A binder for this site on 5-hydroxymethyl-dUMP N-hydrolase had to cover a chemically mixed surface, where aliphatic and aromatic side chains lay among charged and amide groups on helices, strands and loops. The problem was to bury the greasy patches without stranding their polar neighbours. Every structure and binding outcome below was computed, and none was measured.

Target sequence: MNIYFCGSIRGGRQDVVIYQTIVKKLQQYGNVLTEHVSYDSLSDKGEDKDGDKAIHDRDVQWLTMSDVIVAEVTQPSLGVGYELGRAVAMNKRILCLFRPFSGKVLSAMIRGASAKPLFQVQDYKEDEVENILEEYFETLTKN

Starting 63-residue minibinder: SRMTASQVNLRMWELRQDGQTEAAIALGKDFLAEVEAEGREFDDYEEFLLLRVENYIRYLENQ

Predicted starting complex, target first:
Amino acid sequence: MNIYFCGSIRGGRQDVVIYQTIVKKLQQYGNVLTEHVSYDSLSDKGEDKDGDKAIHDRDVQWLTMSDVIVAEVTQPSLGVGYELGRAVAMNKRILCLFRPFSGKVLSAMIRGASAKPLFQVQDYKEDEVENILEEYFETLTKN
Amino acid sequence: SRMTASQVNLRMWELRQDGQTEAAIALGKDFLAEVEAEGREFDDYEEFLLLRVENYIRYLENQ
Repeated sequence: MNIYFCGSIRGGRQDVVIYQTIVKKLQQYGNVLTEHVSYDSLSDKGEDKDGDKAIHDRDVQWLTMSDVIVAEVTQPSLGVGYELGRAVAMNKRILCLFRPFSGKVLSAMIRGASAKPLFQVQDYKEDEVENILEEYFETLTKN
Repeated sequence: SRMTASQVNLRMWELRQDGQTEAAIALGKDFLAEVEAEGREFDDYEEFLLLRVENYIRYLENQ
């Protein structure tokens, strides 16, 4: 099973720690391809045009090759939103993870897209995330 | 002069697209070995970027 993980790191160090936890847990269920949006990878910092194309084309290829998309959606991100839109159009199975106690409000474009079985939005606390992932993938592999 | 973890990850992908999967794996492994030999401490962000390289190596090896 190929799993694509994405999440924005613009929200600071806490986001990186929870992303590591999620990615390490996902490794139990398959090959994990991981992307994130960093301050240094955004084109508004004068990034190389050829580098931006390669990043985009790589990420779209990884989306295409993946069986399941797991997105941490607490931090607002145009990049994550774009990838989710592409994944929906590809009929991919998507799990969105949102931290309701973050002080953030999840976009209606994401929360309102929830439509089981293919698009699930799951609110979580950091200490719950491993159990949530375990339950999600158990349901997925049971047929 | 040394590539960053993000640059290595992207270069590995480019090598794979050119059909050079073994070279891509070698690049990632050589980078991780060099970083380990430096013996420096990493913050959480750097560790996450290194995890990305490790995951891509694993992906390529399982193909």

The binder met the target through its first and third helices. Each variant was built on the incumbent, the best design so far, and compared with it. Edited residues always belong to the binder, and the residues they touched belong to the target.

The first variant changed Phe48 to Tyr, Tyr56 to Trp and Tyr59 to Lys. Phe48 had lain against Val16, Tyr19, Gln20, Thr34 and His36, Tyr56 against Leu33 and Trp62, and Tyr59 against Asn31, Leu33 and Met65. In our computational screen, these edits were predicted to weaken binding greatly. No reliable complex emerged, perhaps because added bulk and charge disturbed the aromatic contacts.

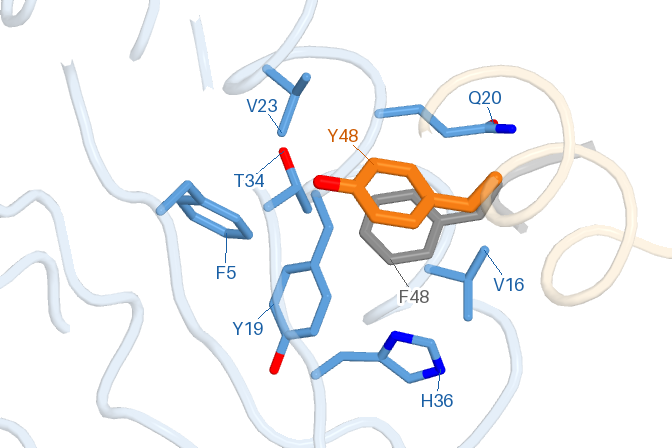
Phe48 to Tyr overlaid on the earlier pose near target Val16, Tyr19 and Gln20, with the old side chain gray, the new one orange and target residues blue. Here and below, any dashes link polar atoms that lie close in one sampled model; the discussion ignores those that don't recur across predictions.

Next came Tyr45 to Glu, Phe48 to Arg and Tyr59 to Phe. Tyr45 had touched Ile9 and hydrogen-bonded to Ser38, while the other two rings covered the patches just described. The predicted binding verdict was much worse. The binder could not be placed with confidence, and charges facing nonpolar surface were a plausible cause.

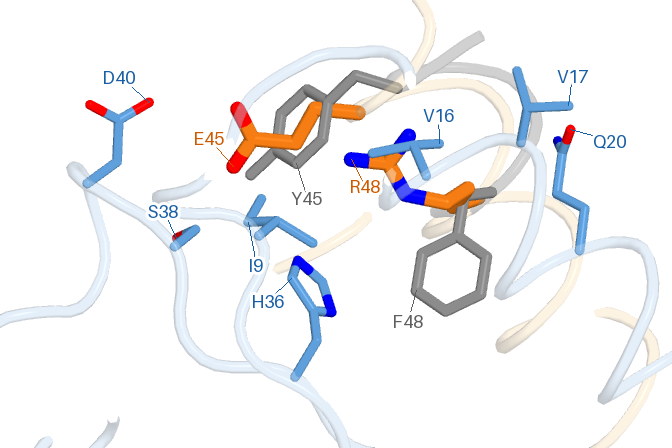
Phe48 to Arg and Tyr45 to Glu overlaid on the earlier pose near target Ile9, Val16 and Ser38.

Leu49 to Met was paired with Arg52 to Tyr. Leu49 had grazed His36; Arg52 had hydrogen-bonded to Thr34 and His36 and formed a salt bridge with Glu35, but lay near the like-charged target Arg58. Model output indicated essentially unaltered binding, and the incumbent stayed. Met49 rested on His36, and Tyr52 hydrogen-bonded to Glu35 and His36, possibly offsetting the lost salt bridge.

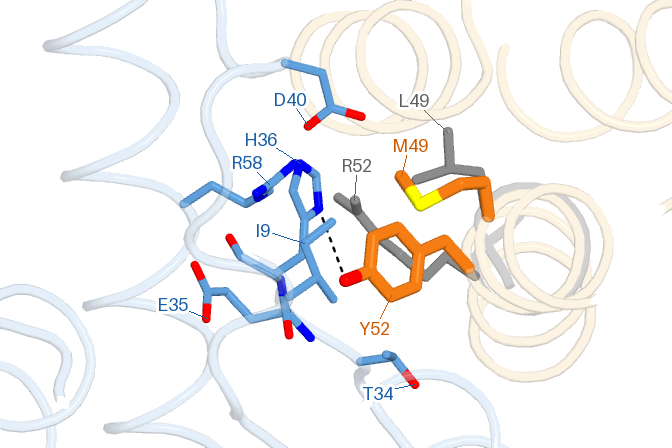
Arg52 to Tyr and Leu49 to Met beside target Thr34, Glu35 and His36.

Another variant changed Gln17 to Pro, Asp44 to Asn and binder Arg58 to Gln. Gln17 had hydrogen-bonded to Gln61, Asp44 had touched Val17 and bonded through its backbone to Gln20, and Arg58 had brushed Gln27. The screen predicted far weaker binding. The pose was uncertain; proline, lacking a backbone NH, may have disrupted the first helix.

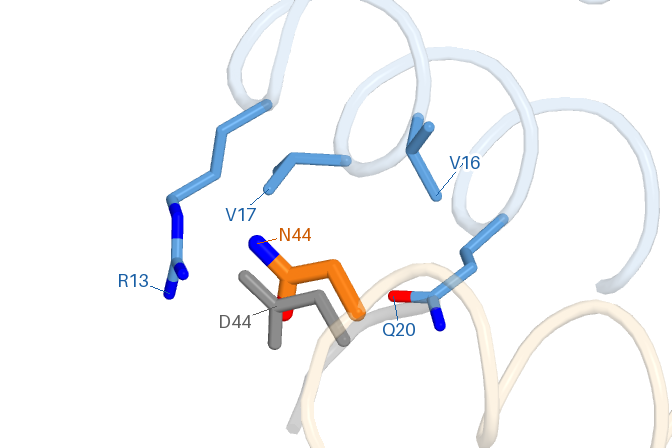
Asp44 to Asn near target Arg13, Val17 and Gln20.

Gln17 to Met, Leu51 to Ile and Asn55 to Gln followed. Besides the Gln61 bond, these positions had supplied Leu51's packing on Val23 and Lys24 and Asn55's hydrogen bond to Gln27. The computed verdict was a steep decline, with no dependable pose. Methionine could not replace an amide's hydrogen bond, and the altered branching and reach may also have fitted poorly.

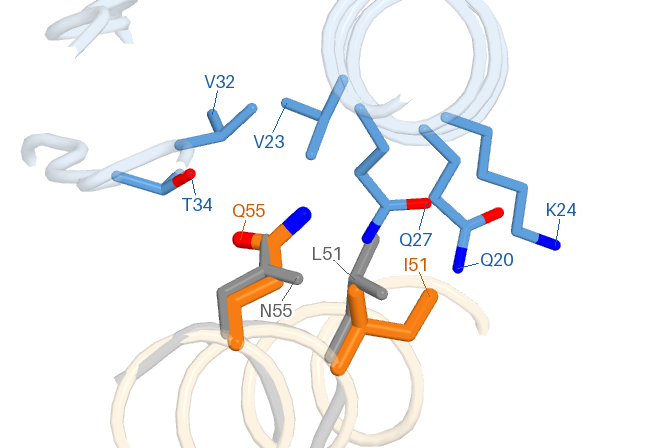
Asn55 to Gln and Leu51 to Ile overlaid on the earlier pose near target Val23, Lys24 and Gln27.

Asn9 to His and Phe48 to Thr replaced a hydrogen-bond partner of target Arg58 and the ring beside Val16 and Tyr19. The model reported severely impaired binding and gave no credible placement. Threonine was probably too small to fill the ring's space.

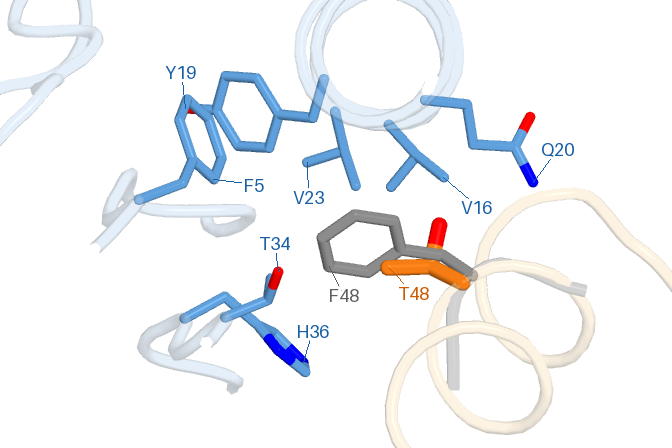
Phe48 to Thr overlaid on the earlier pose near target Val16, Tyr19 and Thr34.

Tyr45 to Arg, Glu47 to Arg and Leu49 to His altered the residue contacting Ile9 and Ser38 and two that skimmed Gln20 and His36, respectively. These edits were predicted to weaken binding sharply. No trustworthy structure was available to explain why, although the added positive charge may have been unwelcome.

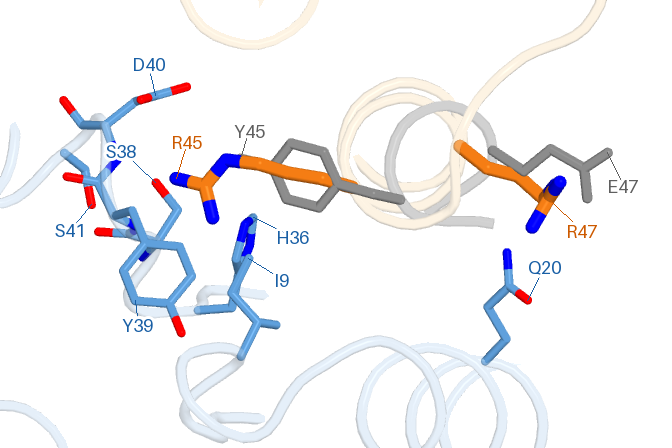
Tyr45 to Arg and Glu47 to Arg overlaid on the earlier pose near target Ile9, Gln20 and Ser38.

Asn9 to Gln was combined with Tyr59 to Phe. Asn9 had bonded to target Arg58, and Tyr59 had covered Asn31, Leu33 and Met65. The predicted verdict was a large improvement, and this variant became the incumbent. Gln9 only brushed Arg58 and Phe59 kept the same neighbours, so the contacts did not explain the gain. Shedding a hydroxyl beside nonpolar residues may have helped, although it had not rescued the earlier variant carrying Glu45 and Arg48.

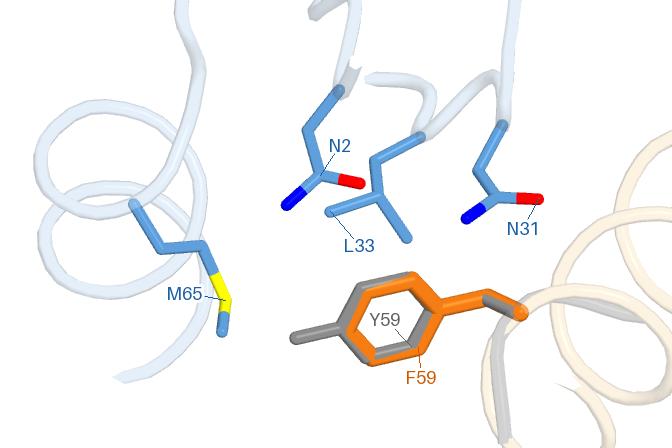
Tyr59 to Phe beside target Asn31, Leu33 and Met65.

Glu14 to Met and Tyr56 to Ile changed a marginal contact with Ala54 and the ring against Leu33 and Trp62. Model output showed impaired binding. Met14 remained peripheral, Ile56 reached only Trp62, and binder Trp13 lost its packing on Ala54 and Asp57. The shorter side chain at position 56 probably covered its patch less well.

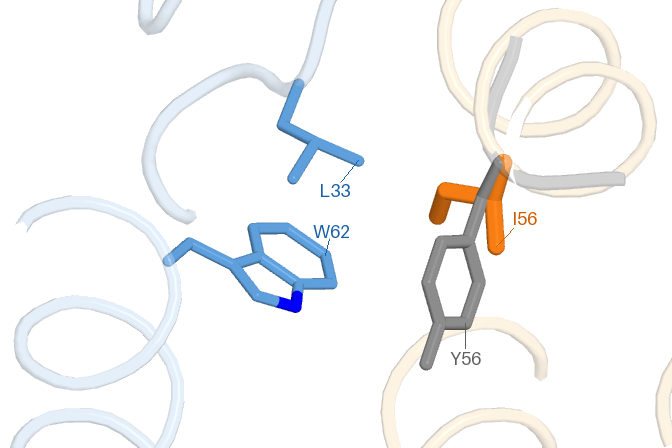
Tyr56 to Ile beside target Leu33 and Trp62.

Glu14 to Arg came with Arg52 to Asn. Glu14 had grazed Ala54; in this incumbent, Arg52 touched Thr34 and lay near target Arg58 without its former salt bridge. The screen predicted stronger binding, and both edits were carried forward. Asn52 hydrogen-bonded to Thr34, Arg14 skimmed Asp50 and Ala54, and binder Tyr45 gained contacts with Gly12 and Arg13. Better charge matching was plausible, but since the uncharged Tyr52 had brought no gain earlier, the small amide's fit may also have mattered.

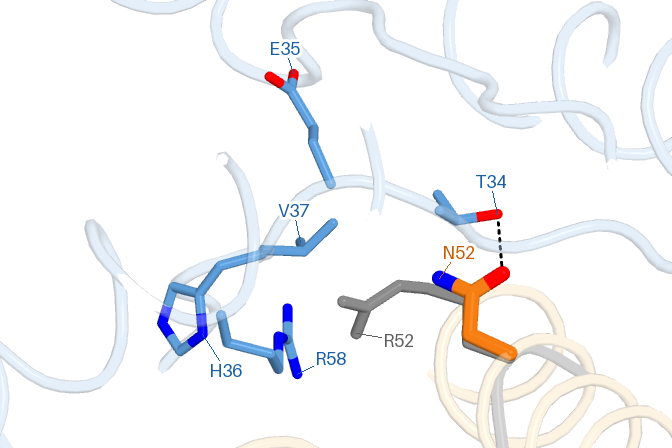
Arg52 to Asn near target Thr34 and Arg58.

The following variant changed Arg14 to His, Tyr56 to Met and binder Arg58 to Glu. Both arginines had made light contacts, the first with Asp50 and Ala54 and the second with Gln27 and Asn31, while Tyr56 lay on Leu33 and Trp62. The computed verdict was far worse. His14 found no stable partner, Glu58 merely approached Lys24, and Met56 left the Leu33 and Trp62 patch, again suggesting that it suited tyrosine.

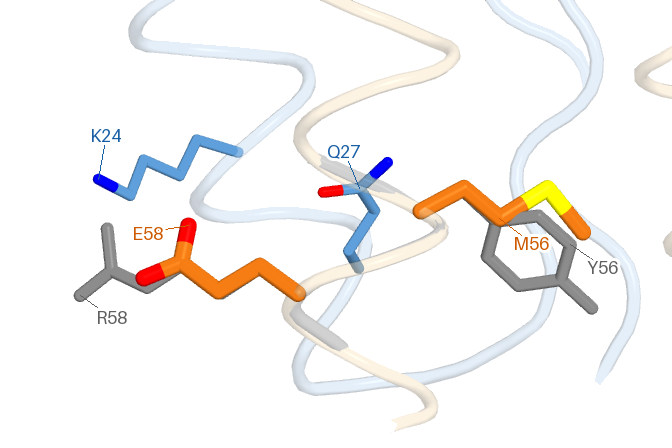
Tyr56 to Met and Arg58 to Glu near target Lys24 and Gln27, with the old binder overlaid on the new pose.

Leu10 to Asp, Tyr45 to Leu and Phe59 to Gln were then combined. Leu10 had packed against Ala54, Ile55 and Arg58; Tyr45 against Ile9, Gly12, Arg13, Val16 and Tyr39; and Phe59 against Asn31, Leu33 and Met65. The model indicated greatly impaired binding. Asp10 exchanged its packing for a salt bridge with target Arg58, Leu45 made only glancing contacts, and Gln59 lost Met65. The ion pair apparently could not repay the lost nonpolar burial.

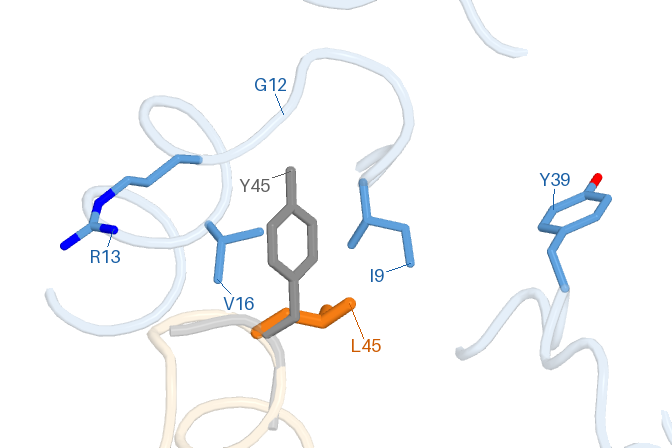
Tyr45 to Leu near target Ile9, Arg13 and Val16.

Tyr45 to Phe, Phe48 to Trp and Leu49 to Met followed. Tyr45 had also bonded to the Arg13 backbone, Phe48 now sat among Phe5, Ile9, Val16, Tyr19, Gln20 and Val37, and Leu49 touched Val37, Tyr39 and Leu42. These edits were predicted to weaken binding. Phe45 kept the packing but not the bond, and Met49 lost Leu42. Trp48 traded Ile9 and Val37 for Val23 and Thr34, suggesting that the larger ring sat differently in the pocket.

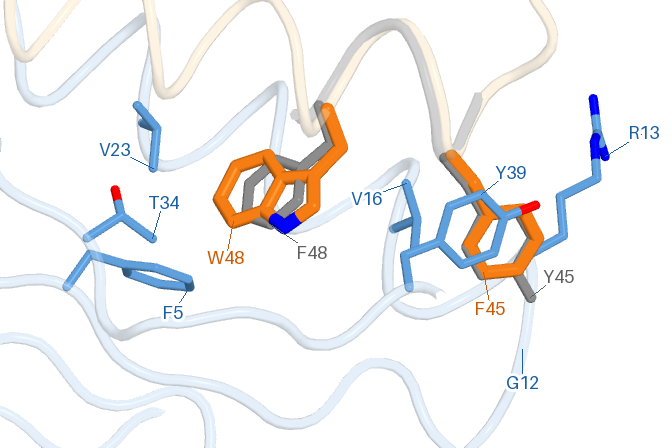
Phe48 to Trp and Tyr45 to Phe near target Phe5, Arg13 and Val16.

Tyr45 to Leu, Leu49 to Glu and Asn62 to Ser altered the same two loop-contacting residues and a hydrogen-bond partner of Asn31. The predicted verdict was improved binding, making this the new incumbent. Leu45 touched only Ile9, Glu49 grazed Val37, and Ser62 preserved the Asn31 bond. Binder Phe48 gained Val23 and Thr34, so better seating of that ring may have outweighed the lost contacts. The result also suggested that Leu45 was not the main liability when it had accompanied Asp10 and Gln59.

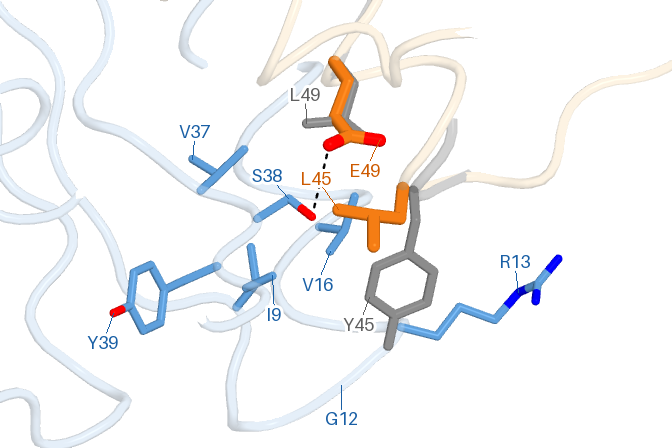
Tyr45 to Leu and Leu49 to Glu near target Ile9, Val37 and Tyr39.

Phe48 to Arg and Tyr56 to Trp replaced the ring in the pocket around Phe5, Val16 and Tyr19 and the one on Leu33 and Trp62. Model output showed drastically impaired binding, without a reliable pose. Burying a charge in that largely nonpolar pocket was probably costly, though Trp56 could have contributed.

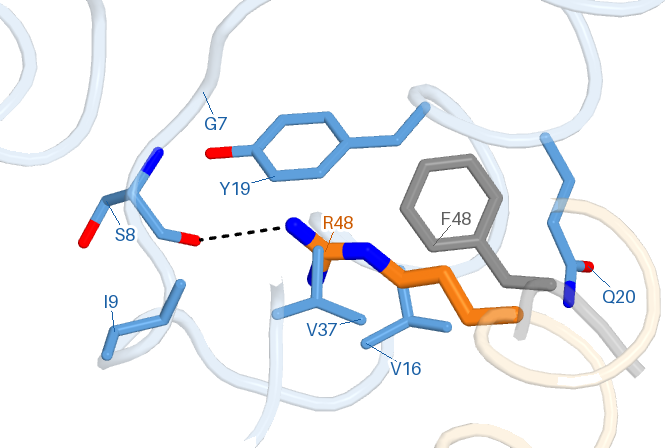
Phe48 to Arg near target Ile9, Val16 and Tyr19.

Ser6 to Leu and Leu51 to Gly changed a faint contact with His36 and Val37 and the side chain resting on Val23 and Lys24. The screen predicted much weaker binding. Leu6 reached Leu42, but Gly51 held no lasting contact, and binder Gln9 and Trp13 both lost Trp62. Glycine likely left a gap and loosened the helix.

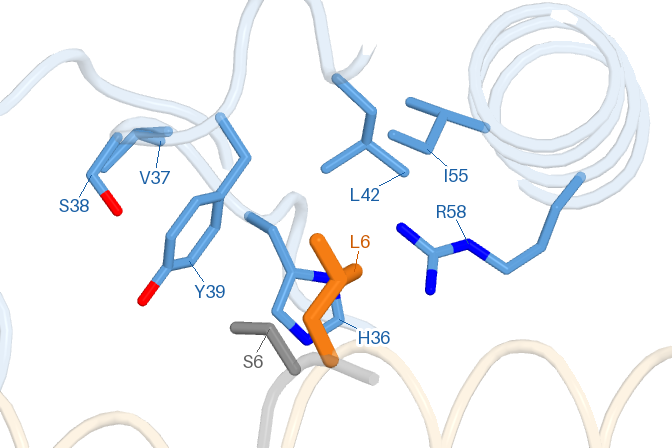
Ser6 to Leu near target His36, Val37 and Leu42.

Glu47 to Asp, Phe48 to Ile and binder Arg58 to Glu altered the pocket ring and two residues that brushed Gln20, or Gln27 and Asn31, respectively. The computed verdict was far worse. Both new acids stayed peripheral, while Ile48 gained Ile9 but lost Phe5, Val23 and Thr34, and binder Asp44 lost its contacts with Val17 and Gln20. Hydrophobicity without the ring's shape seemed insufficient.

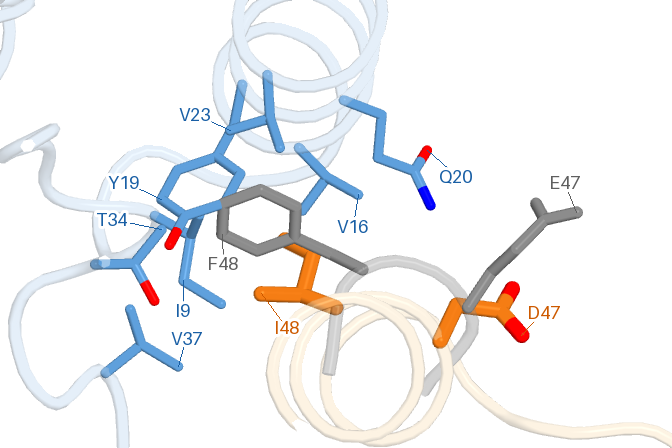
Phe48 to Ile and Glu47 to Asp near target Val16, Tyr19 and Gln20.

The best design carried Gln9, Arg14, Leu45, Glu49, Asn52, Phe59 and Ser62. It had a confidently modelled interface and was predicted to bind far better than the starting design.

Final sequence: SRMTASQVQLRMWRLRQDGQTEAAIALGKDFLAEVEAEGREFDDLEEFELLNVENYIRFLESQ

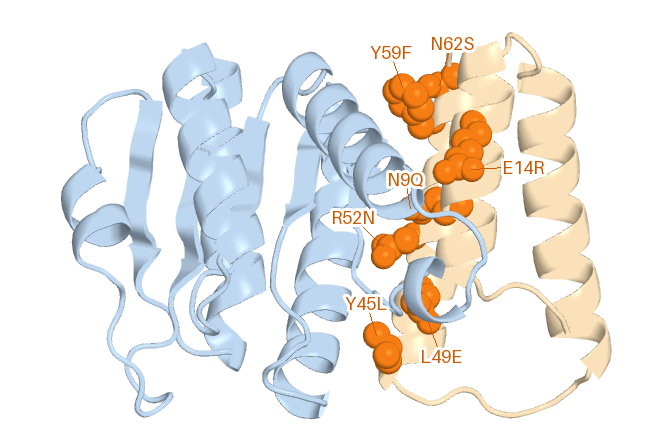
The final complex, with the target pale blue, the binder pale orange and side chains differing from the start as orange spheres.

Although no edit was tested alone, the predictions favored a well-fitted nonpolar core. Binder Phe48 filled the pocket around Phe5, Val16, Tyr19 and Val23, and every variant replacing it fared worse. Leu51 covered Val23 and Lys24, while Tyr56 and Phe59 spanned Leu33, Trp62 and Met65. On the first helix, Leu10 and the never-edited Trp13 covered the target helix from Ala54 to Trp62.

Around this core, the predictions favored neutral hydrogen-bonding groups: binder Gln9 to target Arg58, Gln17 to Gln61, Asn52 to Thr34, Asn55 to Gln27 and Ser62 to Asn31. Binder Arg14 and Asp44 formed salt bridges with target Asp48 and Arg13, respectively, and positions 45 and 49 accepted leucine and glutamate despite reduced contact. The changes to avoid were charges in place of core side chains, resizing the rings at positions 48 and 56, and proline or glycine within the binding helices.